Side-chain substitutions in a minibinder against a Fodinibius BamD-like protein

The starting design was a helical minibinder of 94 residues, modelled with its second and third helices lying against an outer membrane lipoprotein BamD-like domain-containing protein from Fodinibius. All structures and outcomes described here came from computation, and none was measured in an assay.

Target sequence, possibly one domain of the protein: MNNPETTILFLITGLITACGSHEAMPILQKARMKVVNKQYLEAIFTAEKIVEHYPGTAFEESARKIIYLINKHHLDEEYTVTV

Starting design: GERRLFELIDELEGAKTKKEAHDVMEEIVKEVQKKADSTKDEKEKKRMQREHVRIMAELREIVARSDKVSPEEYMRKLRKGLRKLERFVRKIYA

Predicted complex (target, then binder):
Amino acid sequence: MNNPETTILFLITGLITACGSHEAMPILQKARMKVVNKQYLEAIFTAEKIVEHYPGTAFEESARKIIYLINKHHLDEEYTVTV
Amino acid sequence: GERRLFELIDELEGAKTKKEAHDVMEEIVKEVQKKADSTKDEKEKKRMQREHVRIMAELREIVARSDKVSPEEYMRKLRKGLRKLERFVRKIYA
């Protein structure tokens, strides 16, 4: 955190997130609502838009978590069998 | 239903831009979501959804690389992926 390179990377990362927030946030909210409504295929498709169009942002990280959790907890036959 | 999905597959094959292709793929996803929602067997529903996600991920990658390959190679890969999607559609409505 005291390293100039780390500080510059932090500022750039924050700037990219801030610059994209007015377009990415509604998409992320839509993906989350699709999860709440159990529309998992649509949620994944919506989250993948974020991964494609907002790489290197906190929105990408959140979208990838959504995709991972859906696949792991709702689409995986192995998960159903172990319960 | 099934007829709508085949129409959408034809539209995807003819899409001229990445945006147009993604819009059609979104409509395909919506239709398969409806079929999944009406499927009462949970094991069948999960299998259907997992297979659909894999097929669409492949198609999305093909579309994403459309400007990095020749038009002929793009169409060959796209048609191969669409044949997988057609077989999937016939299977879930059988």

Binder helix 2 covered the target's L41, E42 and F45 and reached the adjoining loop at Q39. Helix 3 met L41 and F45 as well, and extended to the target's H74, L75 and E77. Salt bridges lay around these hydrophobic contacts. Each variant was made from the best design so far and compared with it, and every substituted position belongs to the binder.

The first variant combined E26L and R47Q. E26 had rested on the target's F45 and formed a salt bridge with its K49, while R47 had paired with target E77. Binding was expected to be far weaker than that of the starting design. The model could not place the variant with confidence. Both substitutions removed a charge that complemented the target, a plausible cause, although their effects could not be separated.

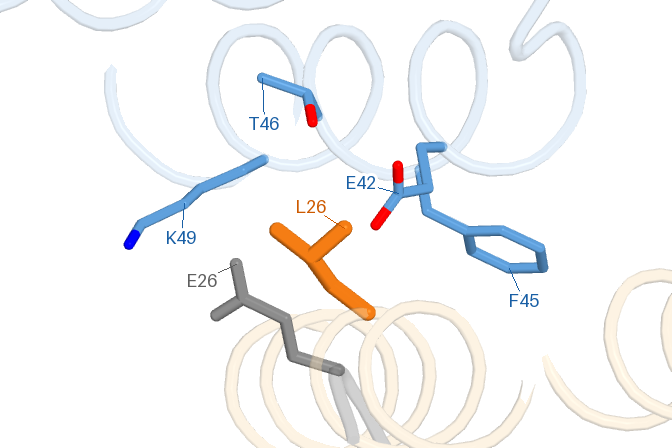
E26L near target E42, F45, T46 and K49, with the old side chain in gray, the new one in orange and target residues in blue. Dashes in these pictures mark polar contacts in a single prediction; only those that persist from model to model count as bonds in the text.

The next variant carried Q33N and R47M, the latter again replacing a partner of target E77. Q33, on helix 2, had lain against the target's Q39, L41 and E42 and hydrogen-bonded to the backbone of Y40, L41 and E42. Predicted affinity fell sharply, and no reliable bound arrangement emerged. Asparagine keeps the amide but is one carbon shorter, so it may have fallen short of that backbone; methionine, meanwhile, could not form a salt bridge.

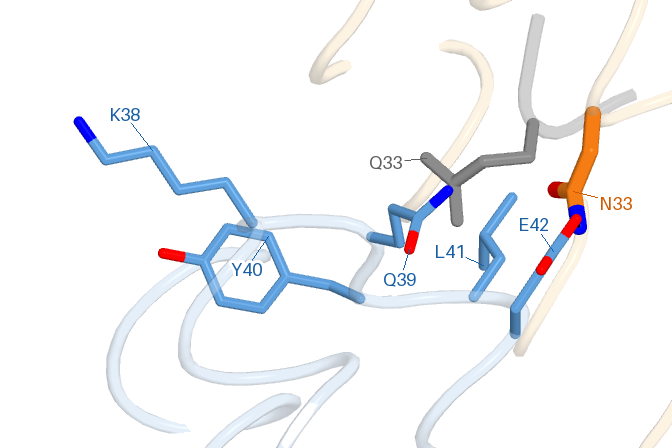
Q33N beside target residues K38 to E42.

K46L and Q49M both lay on helix 3. K46 had touched the target's H74, L75 and T80, with a hydrogen bond to T80, and Q49 had touched L41 and L75. Following these substitutions, the modelled complex showed essentially unchanged binding. L46 retained only the L75 contact, while M49 met the same leucines as the glutamine had. Either the bond to T80 mattered little or the methionine made up for its loss.

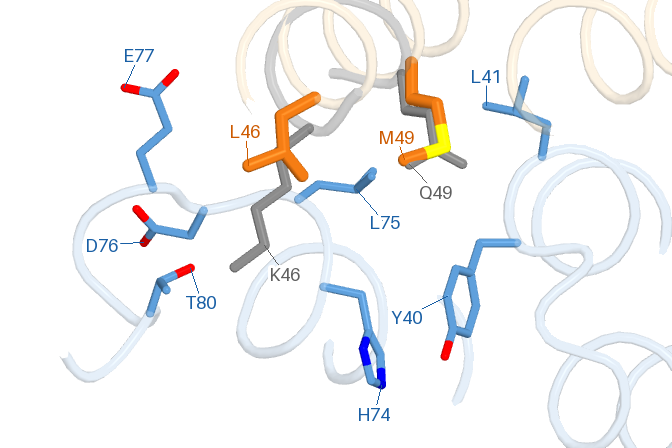
K46L and Q49M with target L41, H74, L75 and T80.

R50H was paired with R60L. R50 had lain against the target's L75 and E77, hydrogen-bonding to the backbone of the former and forming a salt bridge with the latter. R60 had rested on target F45 and E48 and paired with E48 and E52. With these substitutions, predicted binding weakened greatly, and the binder's position became uncertain. Losing positive charge opposite both acidic areas at once may have been too costly.

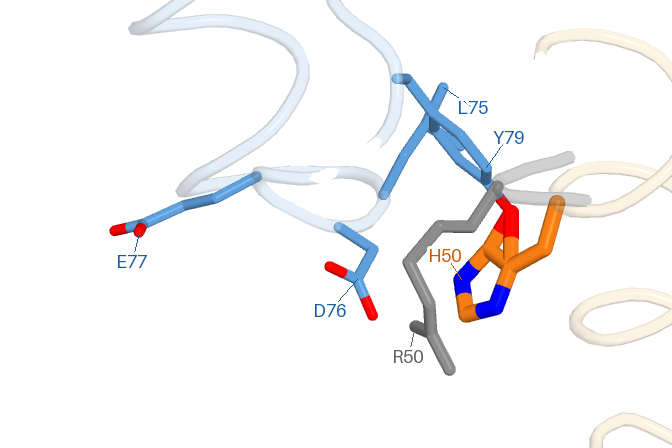
R50H near target L75, D76, E77 and Y79.

Q33M and R50K altered the binder residues that bonded to the target backbone, at Y40 to E42 and at L75 respectively. Binding was expected to be much weaker than that of the best design so far. No dependable complex was obtained. Lysine preserved the charge at position 50, but methionine, though similar to glutamine in length, lacks its amide and probably left the backbone groups without a partner.

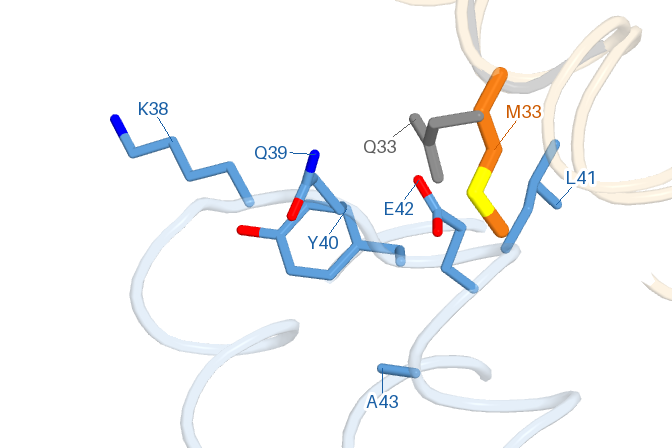
Q33M beside target residues K38 to A43, with the variant laid onto the earlier design's pose.

Q33M was then combined with R50W, which put an aromatic ring where arginine had met target L75 and E77. Predicted affinity dropped steeply, again without a credible placement. The shared Q33M was a likely contributor to both results, although lysine and tryptophan could each have done separate harm.

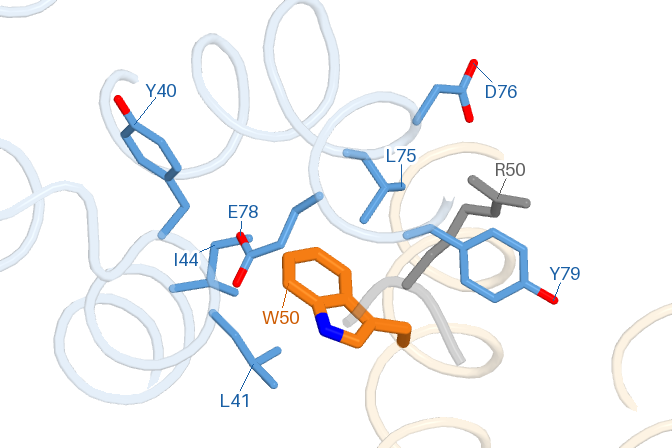
R50W among target Y40, L41, I44, L75 and Y79.

H52R and V53L changed neighbours on helix 3. H52 had contacted the target's L41, whereas V53 only grazed L41, I44, N71 and L75. Following these substitutions, the complex was predicted to show severely impaired binding, and its geometry was unresolved. A charge beside L41 may have been unfavorable, or the space around position 53 may have been too tight for leucine.

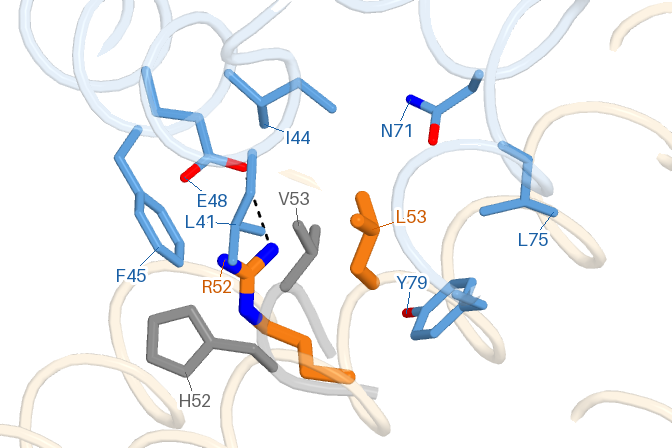
V53L and H52R near target L41, I44, F45, N71 and L75.

Another variant joined Q33G, at the glutamine bonded to the target's Y40 to E42 backbone, with V53I, at the valine near target I44. With this pair, computed binding weakened drastically, leaving no trustworthy pose. Glycine removes the side chain and tends to destabilize helices, so it offered the simpler explanation, but crowding by isoleucine could not be excluded.

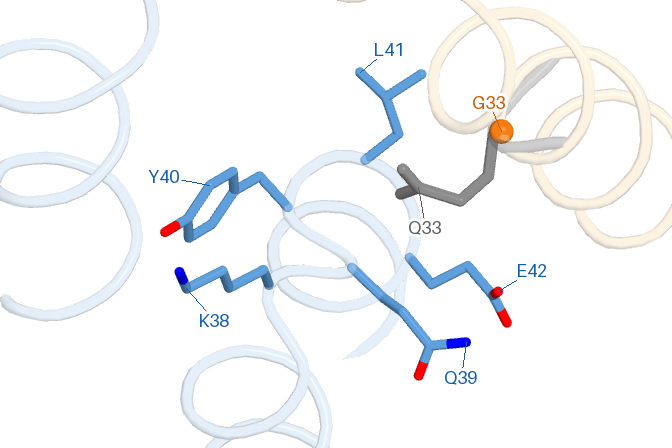
Q33G beside target residues K38 to E42, with the variant laid onto the earlier design's pose.

K30R and Q33D both faced the target's E42, which binder K30 had touched and whose backbone Q33 had bonded. Binding was expected to be far weaker than that of the best design so far. The model did not settle on a bound position. Aspartate is short, cannot normally donate a hydrogen bond and would probably be repelled by E42; the arginine's contribution remained unknown.

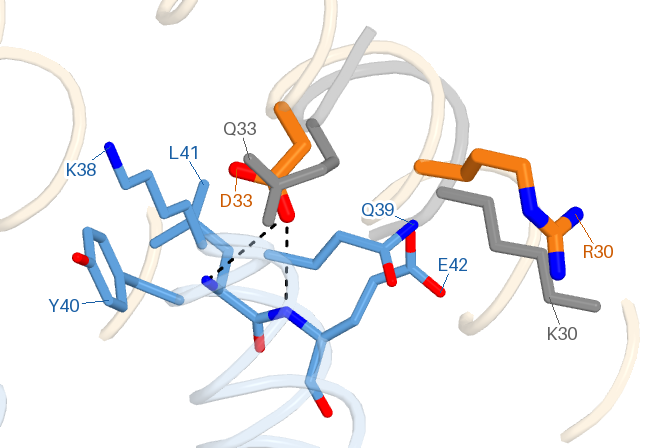
Q33D and K30R beside target Q39, Y40, L41 and E42.

R47Y and V53R replaced the arginine paired with target E77 and the valine lying lightly against L41, I44 and L75. Predicted affinity fell heavily, and the complex could not be modelled with confidence. In effect, a positive charge had moved from an acidic partner to a largely hydrophobic recess, where its bulk and need for water were probably hard to accommodate.

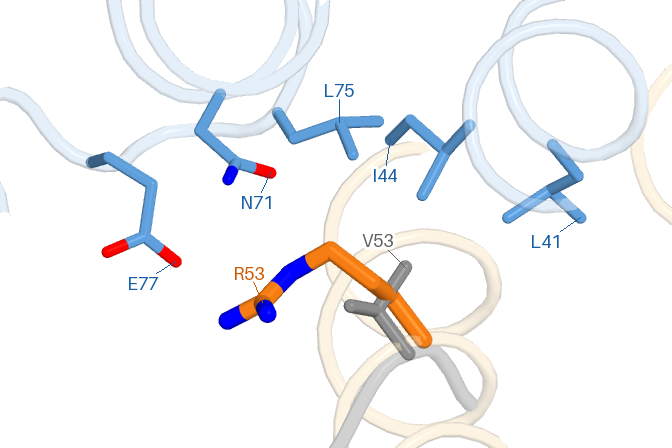
V53R among target L41, I44, N71, L75 and E77.

M25E changed a helix 2 residue resting on target F45, and the accompanying R50S changed the arginine bound to L75 and E77. Following these substitutions, modelled binding was about the same. E25 still lay on F45, presumably through its methylene groups. S50 only brushed the target's L75, D76 and T80, and binder R47 also lost its salt bridge to E77. These salt bridges were therefore apparently dispensable in this variant, which cast doubt on their loss as the sole cause of earlier declines.

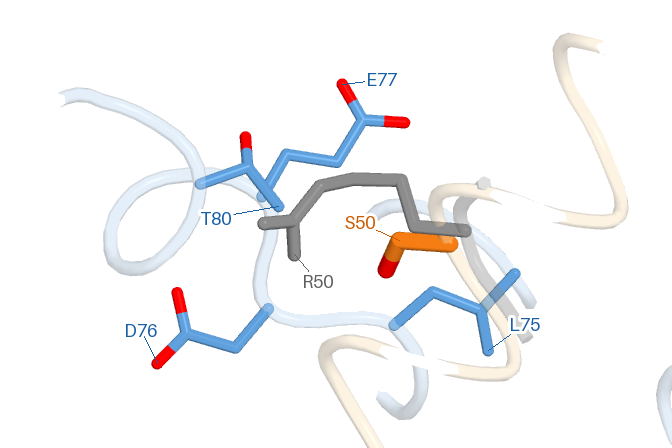
R50S near target L75, D76, E77 and T80.

M25G and K30L replaced the helix 2 side chains that touched target F45 and E42, respectively. With these substitutions, predicted binding weakened greatly, and no convincing pose remained. Unlike glutamate, glycine offered no side chain to cover F45, and leucine removed a positive charge beside E42. Either could have been responsible.

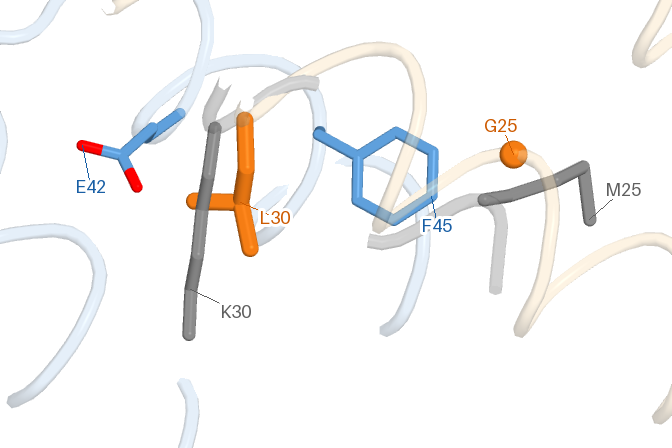
K30L and M25G with target E42 and F45.

Q49M, at the glutamine touching target L41 and L75, was next combined with E61K, at a helix 3 position without persistent target contact. Binding was expected to be stronger, and this variant became the best design so far. M49 kept both leucine contacts, and K61 made no lasting ones. Methionine plausibly suited these hydrophobic neighbours, while lysine may have complemented the target's acidic surface from a distance. Since Q49M had brought no net gain alongside K46L, neither substitution could take sole credit.

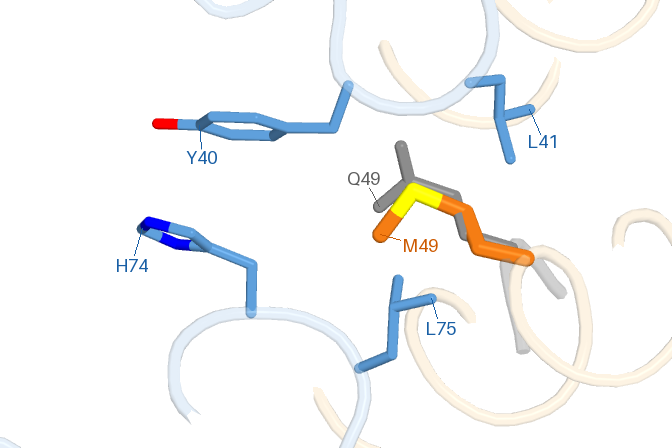
Q49M with target Y40, L41, H74 and L75.

On this new background, K43N and R50N replaced a lysine that just reached target E77 and the arginine bound to E77 and L75. Predicted affinity fell. N50 preserved the contact and backbone hydrogen bond with L75 but not the salt bridge, and N43 had no regular contact. Removing both positive charges near E77 may explain the decline, given that R50S had been tolerated in a variant that kept K43.

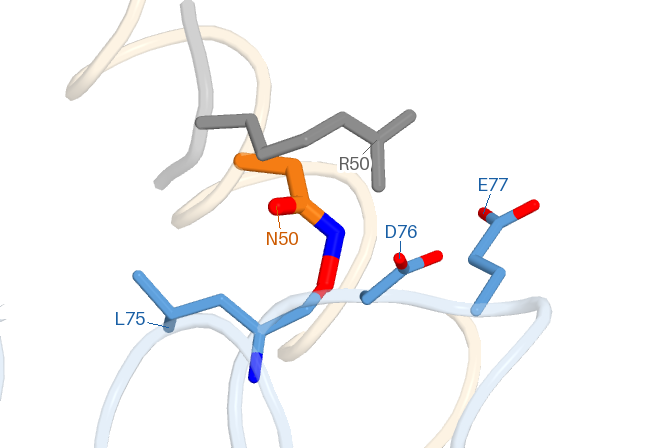
R50N near target L75, D76 and E77.

V29Y and K30R lay in the middle of helix 2, where V29 had fitted against the target's L41, E42 and F45 and binder K30 had touched E42. Following these substitutions, the complex showed greatly impaired binding in the prediction. Y29 kept L41 and F45 and gained a hydrogen bond to target E48, but lost E42, which R30 now scarcely reached. Binder M25 also lost its contact with F45. The large ring had probably disturbed the close fit of the helix, at a cost the new bond could not repay.

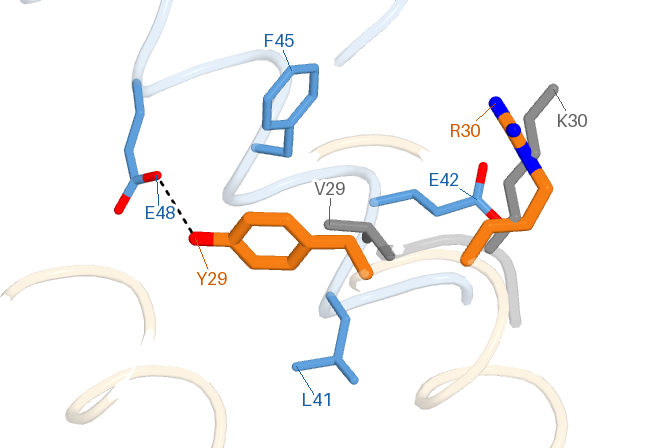
V29Y and K30R with target L41, E42, F45 and E48.

H22S and S38A also lay on helix 2. H22 had made only glancing contact with the target's F45, E52 and H53, and S38 had no consistent contact. With these substitutions, predicted binding improved, and both were carried forward alongside Q49M and E61K. S22 lightly touched target F45 and K49, and A38 remained off the interface. The contacts did not explain the gain, though alanine may have stabilized the helix.

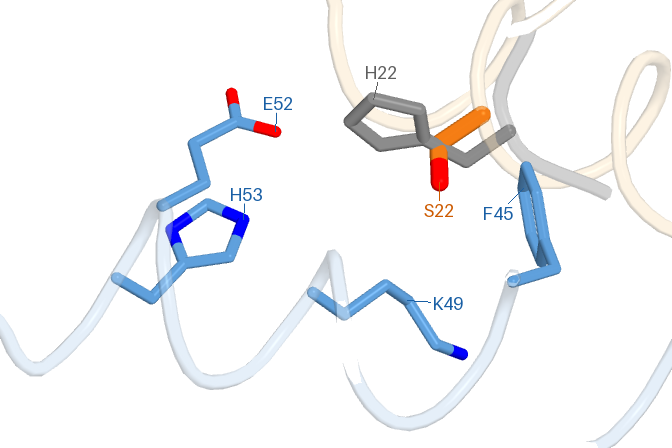
H22S near target F45, K49, E52 and H53.

V53P was combined with M75Q. In the best design so far, V53 sat against target I44, while M75, on helix 4, had no sustained contact. Binding was expected to be much weaker. P53 touched target L41 and I44, M49 gained Y40, and Q75 stayed away from the target. However, K46 lost target H74, and R50 lost its packing against E77 and its hydrogen bond to L75. Proline probably distorted helix 3, although M75Q might also have affected the fold.

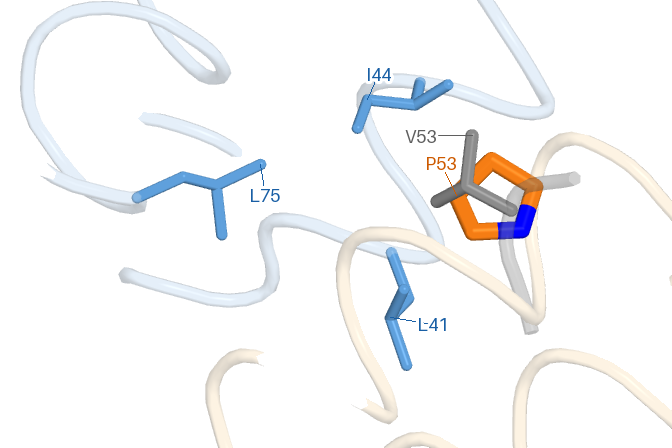
V53P with target L41, I44 and L75.

M49Y and A57K changed the methionine against target L41 and L75 and an alanine that only skimmed target E48. Predicted affinity fell relative to the best design so far. Y49 added target Y40 to the leucine contacts and V53 gained L75, but R50 lost its salt bridge to E77, and K57 remained marginal to E48. The ring may have shifted helix 3; in any case, the added contacts brought no net benefit.

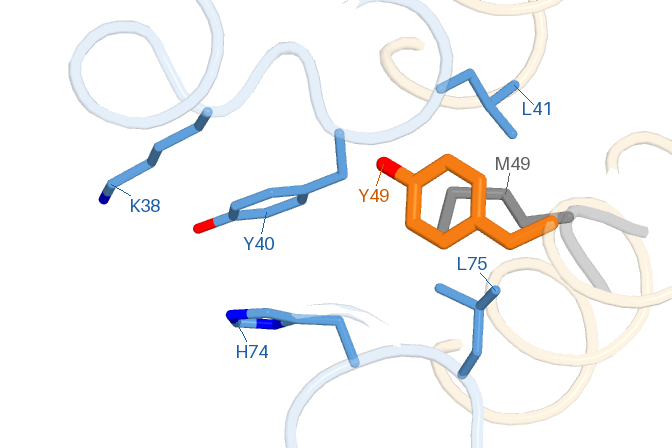
M49Y with target Y40, L41, H74 and L75.

The best design overall carried H22S, S38A, Q49M and E61K. Its interface was modelled with confidence, and it was predicted to bind more strongly than the starting design.

Final design: GERRLFELIDELEGAKTKKEASDVMEEIVKEVQKKADATKDEKEKKRMMREHVRIMAELRKIVARSDKVSPEEYMRKLRKGLRKLERFVRKIYA

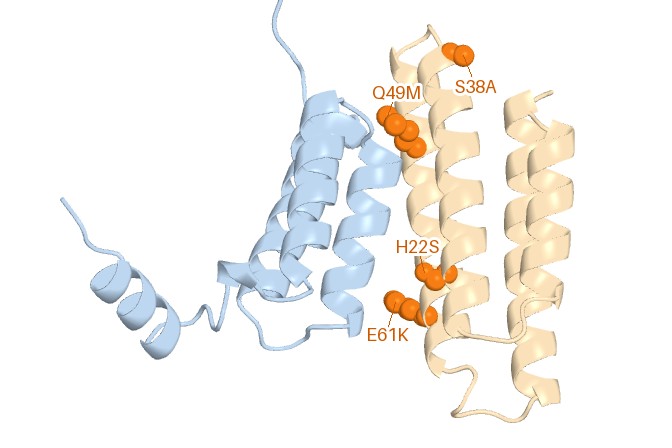
The whole final complex, with the target in pale blue, the binder in pale orange and side chains that differ from the start as orange spheres.

Taken together, the predictions favored close coverage of the target's L41, I44, F45 and L75 by side chains of modest size. On the binder, this meant valines at positions 29, 32 and 53, histidine at 52, methionine at 49, and a side chain at 25 long enough to rest on F45. They also favored glutamine at 33, whose amide reached the target backbone from Y40 to E42. Every variant that replaced Q33, V53 or binder K30 was predicted to bind far more weakly, although each carried a second substitution.

Around this core, the predictions favored complementary charges: E26 facing target K49 and K30, binder K30 beside E42, R60 against E48, and basic residues at 43, 47 and 50 near E77, where individual salt bridges were sometimes dispensable. They argued against glycine or proline in the contacting helices, tyrosine at 29 or 49, larger residues at 53, and the removal of several complementary charges at once. The predicted gains came with this core preserved and with changes mostly at its margins.